# Mutating a nanobody against antibiotic biosynthesis monooxygenase

The target is antibiotic biosynthesis monooxygenase from Rhodobacterales: MYVVTVSLTAVAGRAAELRAVLAENAARSVADEPGCRRFDVCETEGAPGRFFLYELYDDRAAFDSHLATPHYAVFRDRSAALVQDKEVQTHVLDPR

The starting nanobody, numbered sequentially along its chain: QVKLEESGGGLVQAGGSLRLSCAASGRTDSLIWMGWFRQTPGKERELVAAIVMSNGGTHYADSVKGRFTISRDNAKSTVYLQMNSLKPEDTAVYYCAADAYGSRREYWGPGTQVTVSS

A model of the two together, with the target as the first chain:
Amino acid sequence: MYVVTVSLTAVAGRAAELRAVLAENAARSVADEPGCRRFDVCETEGAPGRFFLYELYDDRAAFDSHLATPHYAVFRDRSAALVQDKEVQTHVLDPR
Amino acid sequence: QVKLEESGGGLVQAGGSLRLSCAASGRTDSLIWMGWFRQTPGKERELVAAIVMSNGGTHYADSVKGRFTISRDNAKSTVYLQMNSLKPEDTAVYYCAADAYGSRREYWGPGTQVTVSS
């Protein structure tokens, strides 16, 4: 399985907006993408406005398909003004 | 690091065409997607078009669908925006944007002005 992790920091005063946009993208990803197994949105304890995403896909092709979905396009559009910092990393999940 | 630089903006009559280019340099093999946003004074940037670097999947804003085409040069880390049937409401600063694996931020170009006169 293929794992994507994302760390985000919201622009000051816009954390609630970013939370809503992340939640919608996460919900649509799990609901509408057969290859998206899990999409967790975490808010970092003690650090308001900092988010961590754990995304689980069947394979790399499933992640590539996620990037071309209508709900990801909405996320890309809406988040452009809300994110101060972002780091995207990819991993291969240990099959055990 | 990735650096983005736009070109191809300018003044054009309504109904005309322009082609924007965005050249990416640096760690371009880590690019996830590249695309175009536009901004008019007093408004937030809005997405115009994007292309997924791995599979070529594209997305367009409804306001430009059928008139604008995003494409990628496979041999270079360059994306193009072909803008046809331009309208005065397409007047904006156009920004190239990209996301990359392992980066700490999205990347943005300095912007190029597109002006459509009637």
């Amino acid at each position: 399985m293929y794992v994507v992790t994302v760390s985000l920091t919201a622009v000051a005063g816009r954390a609630a907006e970013l939370r809503a946009v992340l939640a919608e993208n996460a919900a649509r990803s799990v609901a509408d993408e057969p290859g998206c197994r899990r999409f967790d949105v975490c808010e970092t304890e003690g650090a308001p406005g900092r988010f961590f995403l754990y995304e689980l896909y069947d394979d790399r092709a499933a992640f590539d398909s996620h990037l071309a979905t209508p709900h990801y396009a909405v996320f890309r559009d809406r988040s452009a003004a809300l994110v101060q910092d972002k780091e995207v990393q990819t991993h291969v999940l240990d099959p055990r | 690091q990735v650096k983005l630089e736009e070109s191809g903006g300018g003044l054009v009559q309504a109904g005309g065409s322009l082609r924007l280019s965005c050249a990416a340099s640096g760690r371009t093999d880590s690019l996830i997607w590249m695309g175009w946003f536009r901004q008019t004074p007093g408004k937030e940037r809005e997405l115009v078009a994007a292309i997924v670097m791995s599979n070529g999947g594209t997305h367009y804003a409804d306001s430009v669908k059928g008139r604008f085409t995003i494409s990628r040069d496979n041999a270079k880390s360059t994306v193009y925006l072909q803008m046809n049937s331009l309208k005065p409401e397409d007047t904006a600063v156009y920004y190239c944007a990209a996301d990359a694996y392992g980066s700490r931020r999205e990347y943005w170009g300095p912007g190029t002005q597109v002006t459509v006169s009637s």

All structures and binding outcomes here are computed, not measured.

## Round 1

Binder residues D99 and E106 lie in CDR3, their contacts unknown because the starting design has no reliable pose. In the model, do D99V and E106G together tighten or loosen the complex?

They loosen it, so the starting design remains the baseline. The pose is still uncertain, and no contacts explain the result.

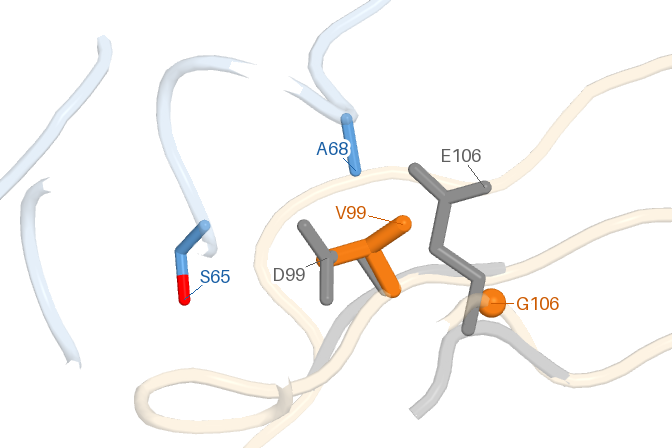
D99V and E106G near target S65 and A68, with the old binder overlaid on the new pose (old side chains gray, new orange, target residues blue). Dashes in these pictures mark polar contacts in a single prediction; the discussion ignores those that don't recur across predictions.

## Round 2

Binder V52, in CDR2, also has no known partner. What is the expected effect of V52D?

It is expected to diminish binding and is dropped. Neither version is placed reliably enough to show why.

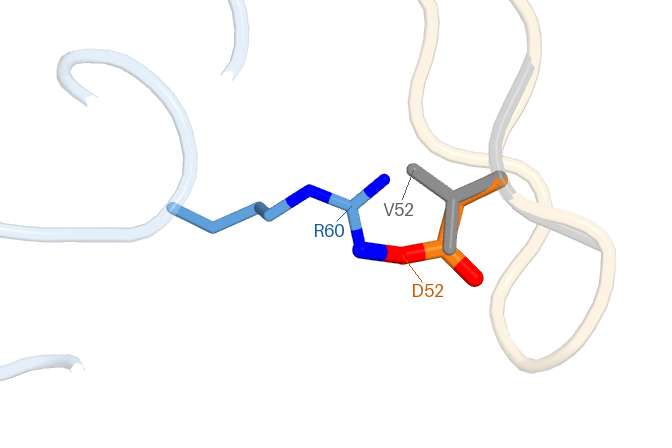
V52D near target R60, with the old binder overlaid on the new pose.

## Round 3

E106D shortens a CDR3 side chain whose contacts are unknown. Could it give the binder a tighter predicted hold?

Yes, a far tighter one, and it becomes the baseline. Binder D106 forms salt bridges with target R76, on a helix, and K86, on a strand. Since the charge is unchanged, the shorter side chain probably positions its carboxylate better for this basic pair.

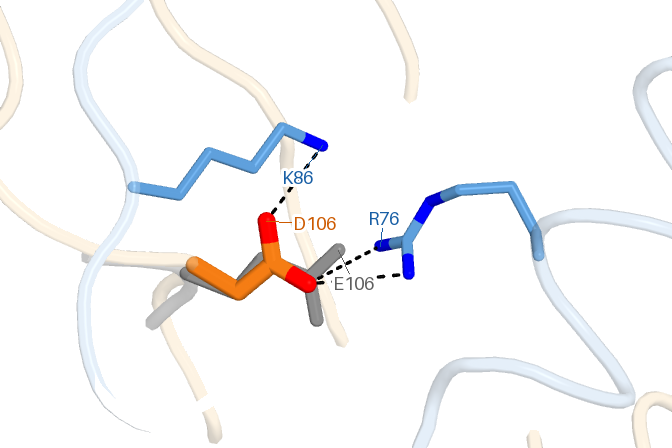
E106D with target R76 and K86.

## Round 4

D106R reverses the charge facing target R76 and K86. Could it weaken the modelled interaction?

Yes, it likely weakens it greatly, so D106 stays. Binder R106 hydrogen-bonds to the backbone of target R76, but the salt bridges are gone and nearby K86 probably repels it. Other contacts shift too: binder W33 and D99 both lose target Y72.

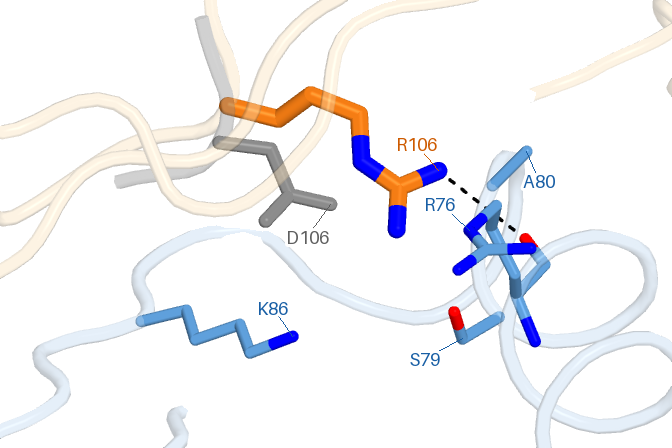
D106R with target R76, S79, A80 and K86.

## Round 5

Binder D99 hydrogen-bonds to target Y72 and forms salt bridges with R76 and K86. Does D99E tighten or loosen the computed complex?

Neither; it is about the same, and D99 stays. E99 preserves those interactions and also touches target V88. This position apparently accepts either length of acid.

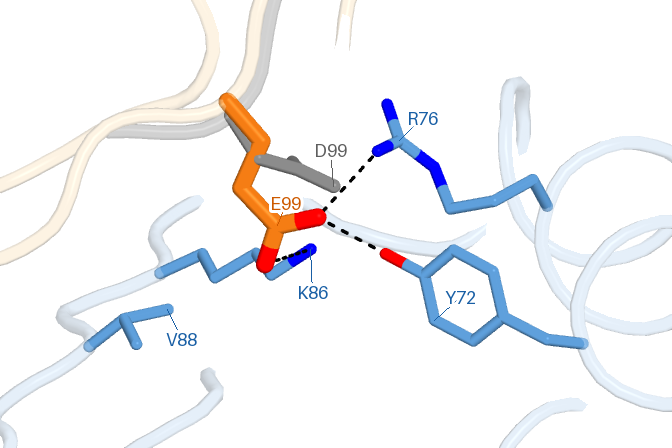
D99E with target Y72, R76, K86 and V88.

## Round 6

In CDR3, A97 grazes target R76, while Y101 only brushes target V88 and T90. What should we expect from A97V with Y101F?

The pair is expected to enhance binding and joins the baseline. V97 still only grazes R76, but F101 nestles against target R60, F63, V88 and T90. Binder F37 loses its contact with R76, and D99 its hydrogen bond to Y72. Removing the hydroxyl may suit the largely nonpolar patch, though neither mutation is tested alone.

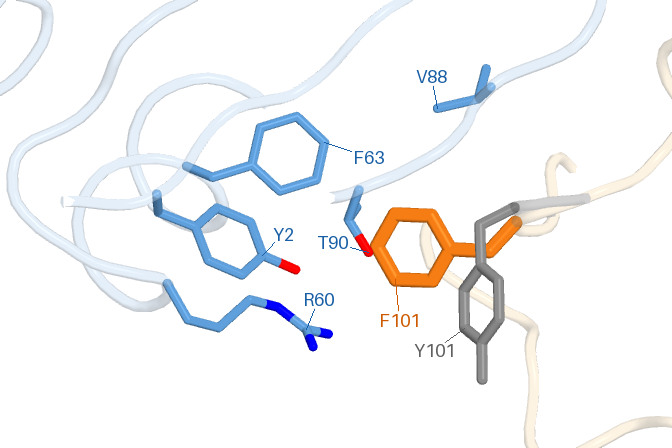
Y101F with target Y2, R60, F63, V88 and T90.

## Round 7

Binder L31, in CDR1, makes no consistent target contact. Could L31I tighten the predicted hold?

No, the hold stays similar, and L31 remains. Isoleucine finds no lasting partner either, which probably explains why.

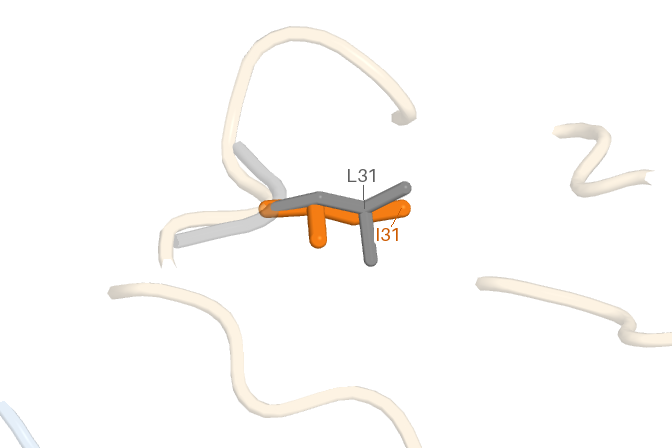
L31I, with no target residue close enough to draw.

## Round 8

Binder I32, in CDR1, rests against target F63 and L67. Could I32Y weaken the interaction?

Unlikely; it is predicted to strengthen it and enters the baseline. Y32 keeps L67 and trades F63 for target V88. The larger ring may better span the space between helix and strand.

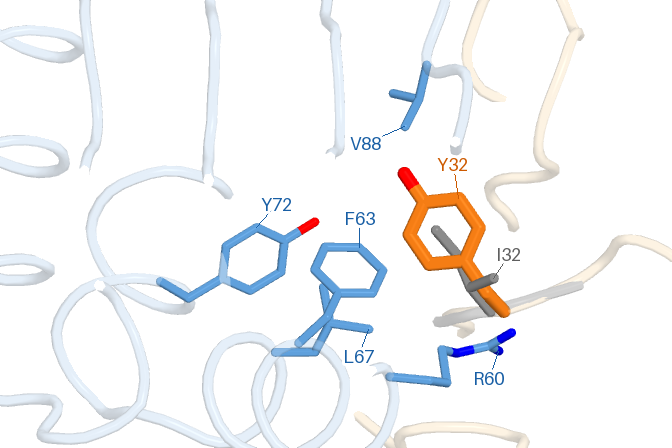
I32Y with target R60, F63, L67, Y72 and V88.

## Round 9

Binder S103, in CDR3, skims target K86, E87 and V88. Does S103L tighten or loosen the modelled complex?

Neither; it is essentially unchanged, and S103 stays. Leucine skims the same residues, although binder D106 gains packing against target R76. The added bulk seems to find little to fill.

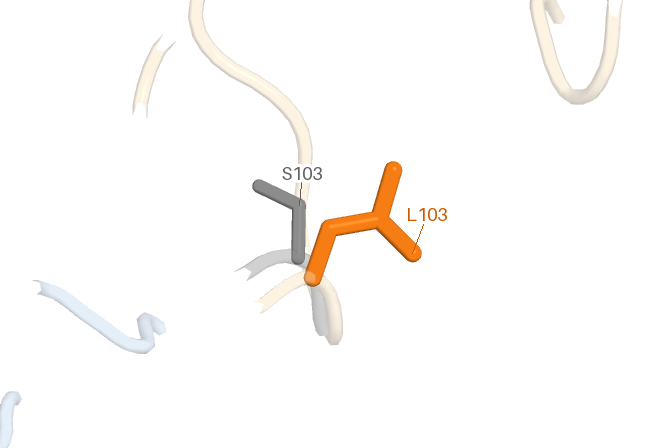
S103L, with no target residue near enough to show.

## Round 10

Binder V52 sits against target L67 and A68, while R105 in CDR3 shares a backbone hydrogen bond with target K86. What is the expected effect of V52W with R105D?

They are expected to diminish binding sharply and are discarded. The binder no longer has a dependable pose. Tryptophan may crowd the helix, or aspartate may disturb an already acidic loop, but the effects cannot be separated.

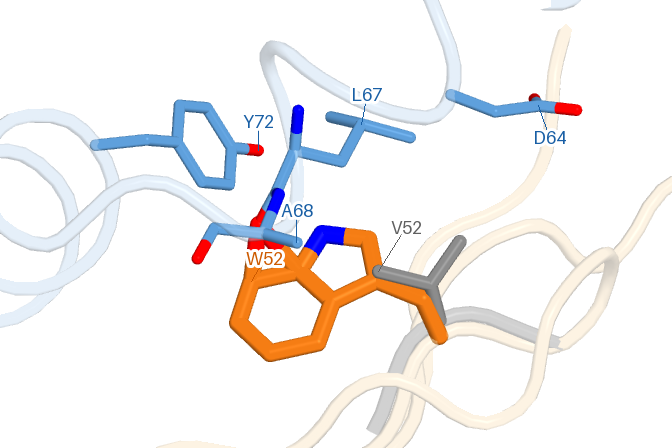
V52W with target D64, L67, A68 and Y72.

## Round 11

Binder W33, in CDR1, lies against target Y72 and R76, and the backbone of R104, in CDR3, pairs with that of target K86. Could W33D with R104Y give a tighter predicted hold?

No, a looser one, so the baseline stands. D33 forms a salt bridge with R76, while binder D106 loses its own to that residue. Y104 keeps the backbone bond and touches target E87. Losing tryptophan's broad surface may outweigh these additions, though R104Y could contribute.

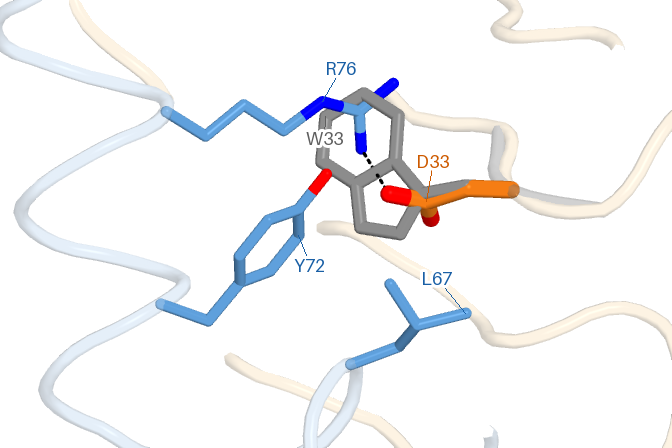
W33D with target L67, Y72 and R76.

## Round 12

Binder D99 now bridges target R76 and K86 without bonding to Y72. Could D99E weaken the modelled interaction on this baseline?

Unlikely; it should stay similar, and D99 is retained. E99 keeps both salt bridges, restores the Y72 hydrogen bond and leans on R76, while binder W108 loses target A80. Again, charge seems to matter more than length here.

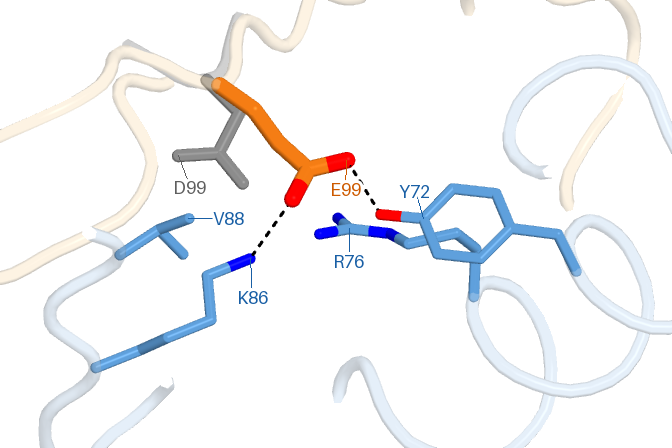
D99E with target Y72, R76, K86 and V88.

## Round 13

Binder F101 contacts target R60, F63, V88 and T90, and binder R104 bonds to target K86 through the backbone. In the model, do F101I and R104K tighten or loosen the complex?

Neither; it stays about the same, and they are not kept. I101 retains only T90, while K104 keeps the backbone bond and adds packing and a salt bridge with target E87. That gain may offset the lost packing, or both changes may matter little.

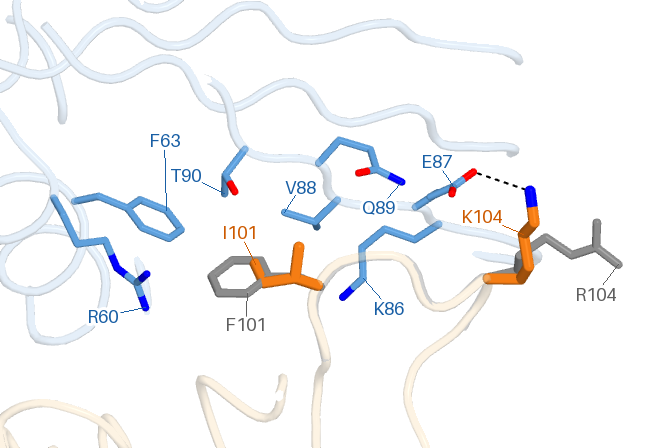
F101I and R104K with target R60, F63, K86, E87, V88 and T90.

## Round 14

Binder W33 covers target Y72 and R76, and binder D99 pairs with the charges of R76 and K86. How are W33M and D99Q together expected to affect binding?

They are expected to diminish it, and the baseline holds. M33 touches target L67 and Y72, while Q99 hydrogen-bonds to Y72 and R76 but forms no salt bridges. In the framework, F37 regains target R76, E44 gains a salt bridge with target R14, and W108 loses target A80. The missing ring, the missing charge or both could be responsible.

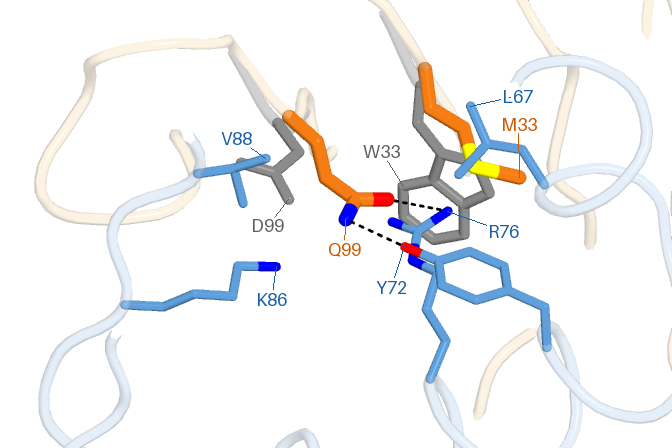
W33M and D99Q with target L67, Y72, R76, K86 and V88.

## Round 15

Binder G102, in CDR3, shares a backbone hydrogen bond with target V88. Could G102F tighten the computed hold?

No, the hold stays similar, and G102 remains. F102 keeps the bond and adds contact with target Q89. The backbone probably does the useful work here.

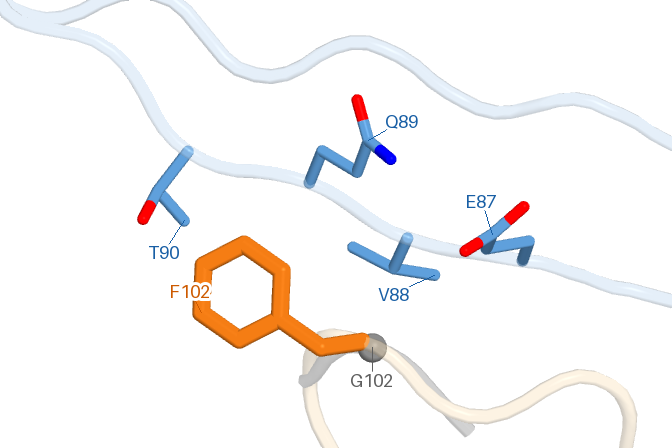
G102F with target E87, V88, Q89 and T90.

## Round 16

Binder G102 bonds to the backbone of target V88, and neighbouring S103 lightly touches target K86, E87 and V88. Could G102N with S103K weaken the predicted interaction?

Unlikely; it should stay similar, and neither is kept. N102 preserves the bond, and K103 makes the same glancing contacts. This again suggests that these side chains matter little.

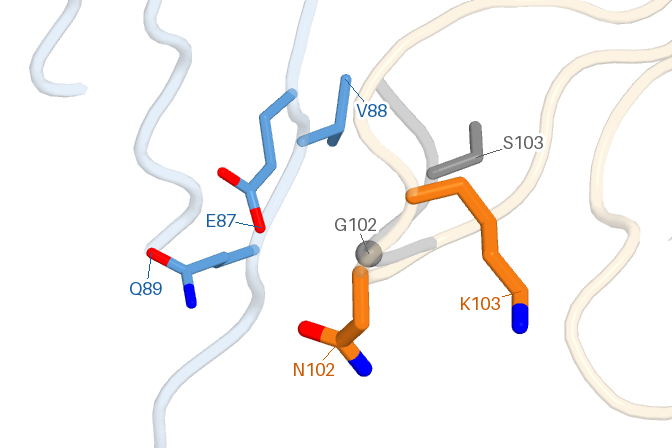
G102N and S103K with target E87, V88 and Q89.

## What this target wants from a binder

The best design is the baseline from round 8, carrying I32Y, A97V, Y101F and E106D. It has a confidently modelled interface and is predicted to bind far better than the start.

Its sequence: QVKLEESGGGLVQAGGSLRLSCAASGRTDSLYWMGWFRQTPGKERELVAAIVMSNGGTHYADSVKGRFTISRDNAKSTVYLQMNSLKPEDTAVYYCVADAFGSRRDYWGPGTQVTVSS

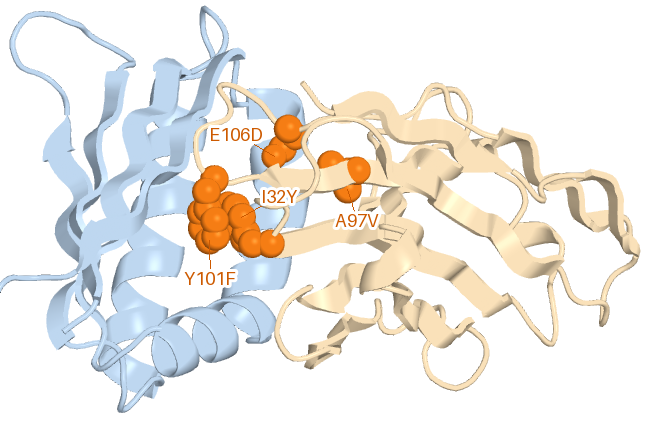
The whole final complex, with the target pale blue, the binder pale orange and side chains that differ from the start as orange spheres.

The predictions favor acids facing target R76 and K86. Binder position 106 needs aspartate in preference to glutamate or arginine, whereas position 99 accepts either acid.

They also favor aromatic packing: binder Y32 on target L67 and V88, W33 on Y72 and R76, and F101 on the patch around F63 and V88. The case for F101 is less certain, since it arrives with V97 and can give way to isoleucine alongside R104K.

Binder positions 102, 104 and 105 grip the target strand through backbone hydrogen bonds, and larger side chains at 102 and 103 bring no predicted benefit. Binder F37, L47, S54, H59 and W108 contact the target's helices, but their preferences are untested.

Above all, the predictions argue against a positive charge at 106. They also discourage replacing W33, neutralizing D99, or exchanging the compact V52 for a charged or bulky residue, though most of that evidence comes from paired mutations.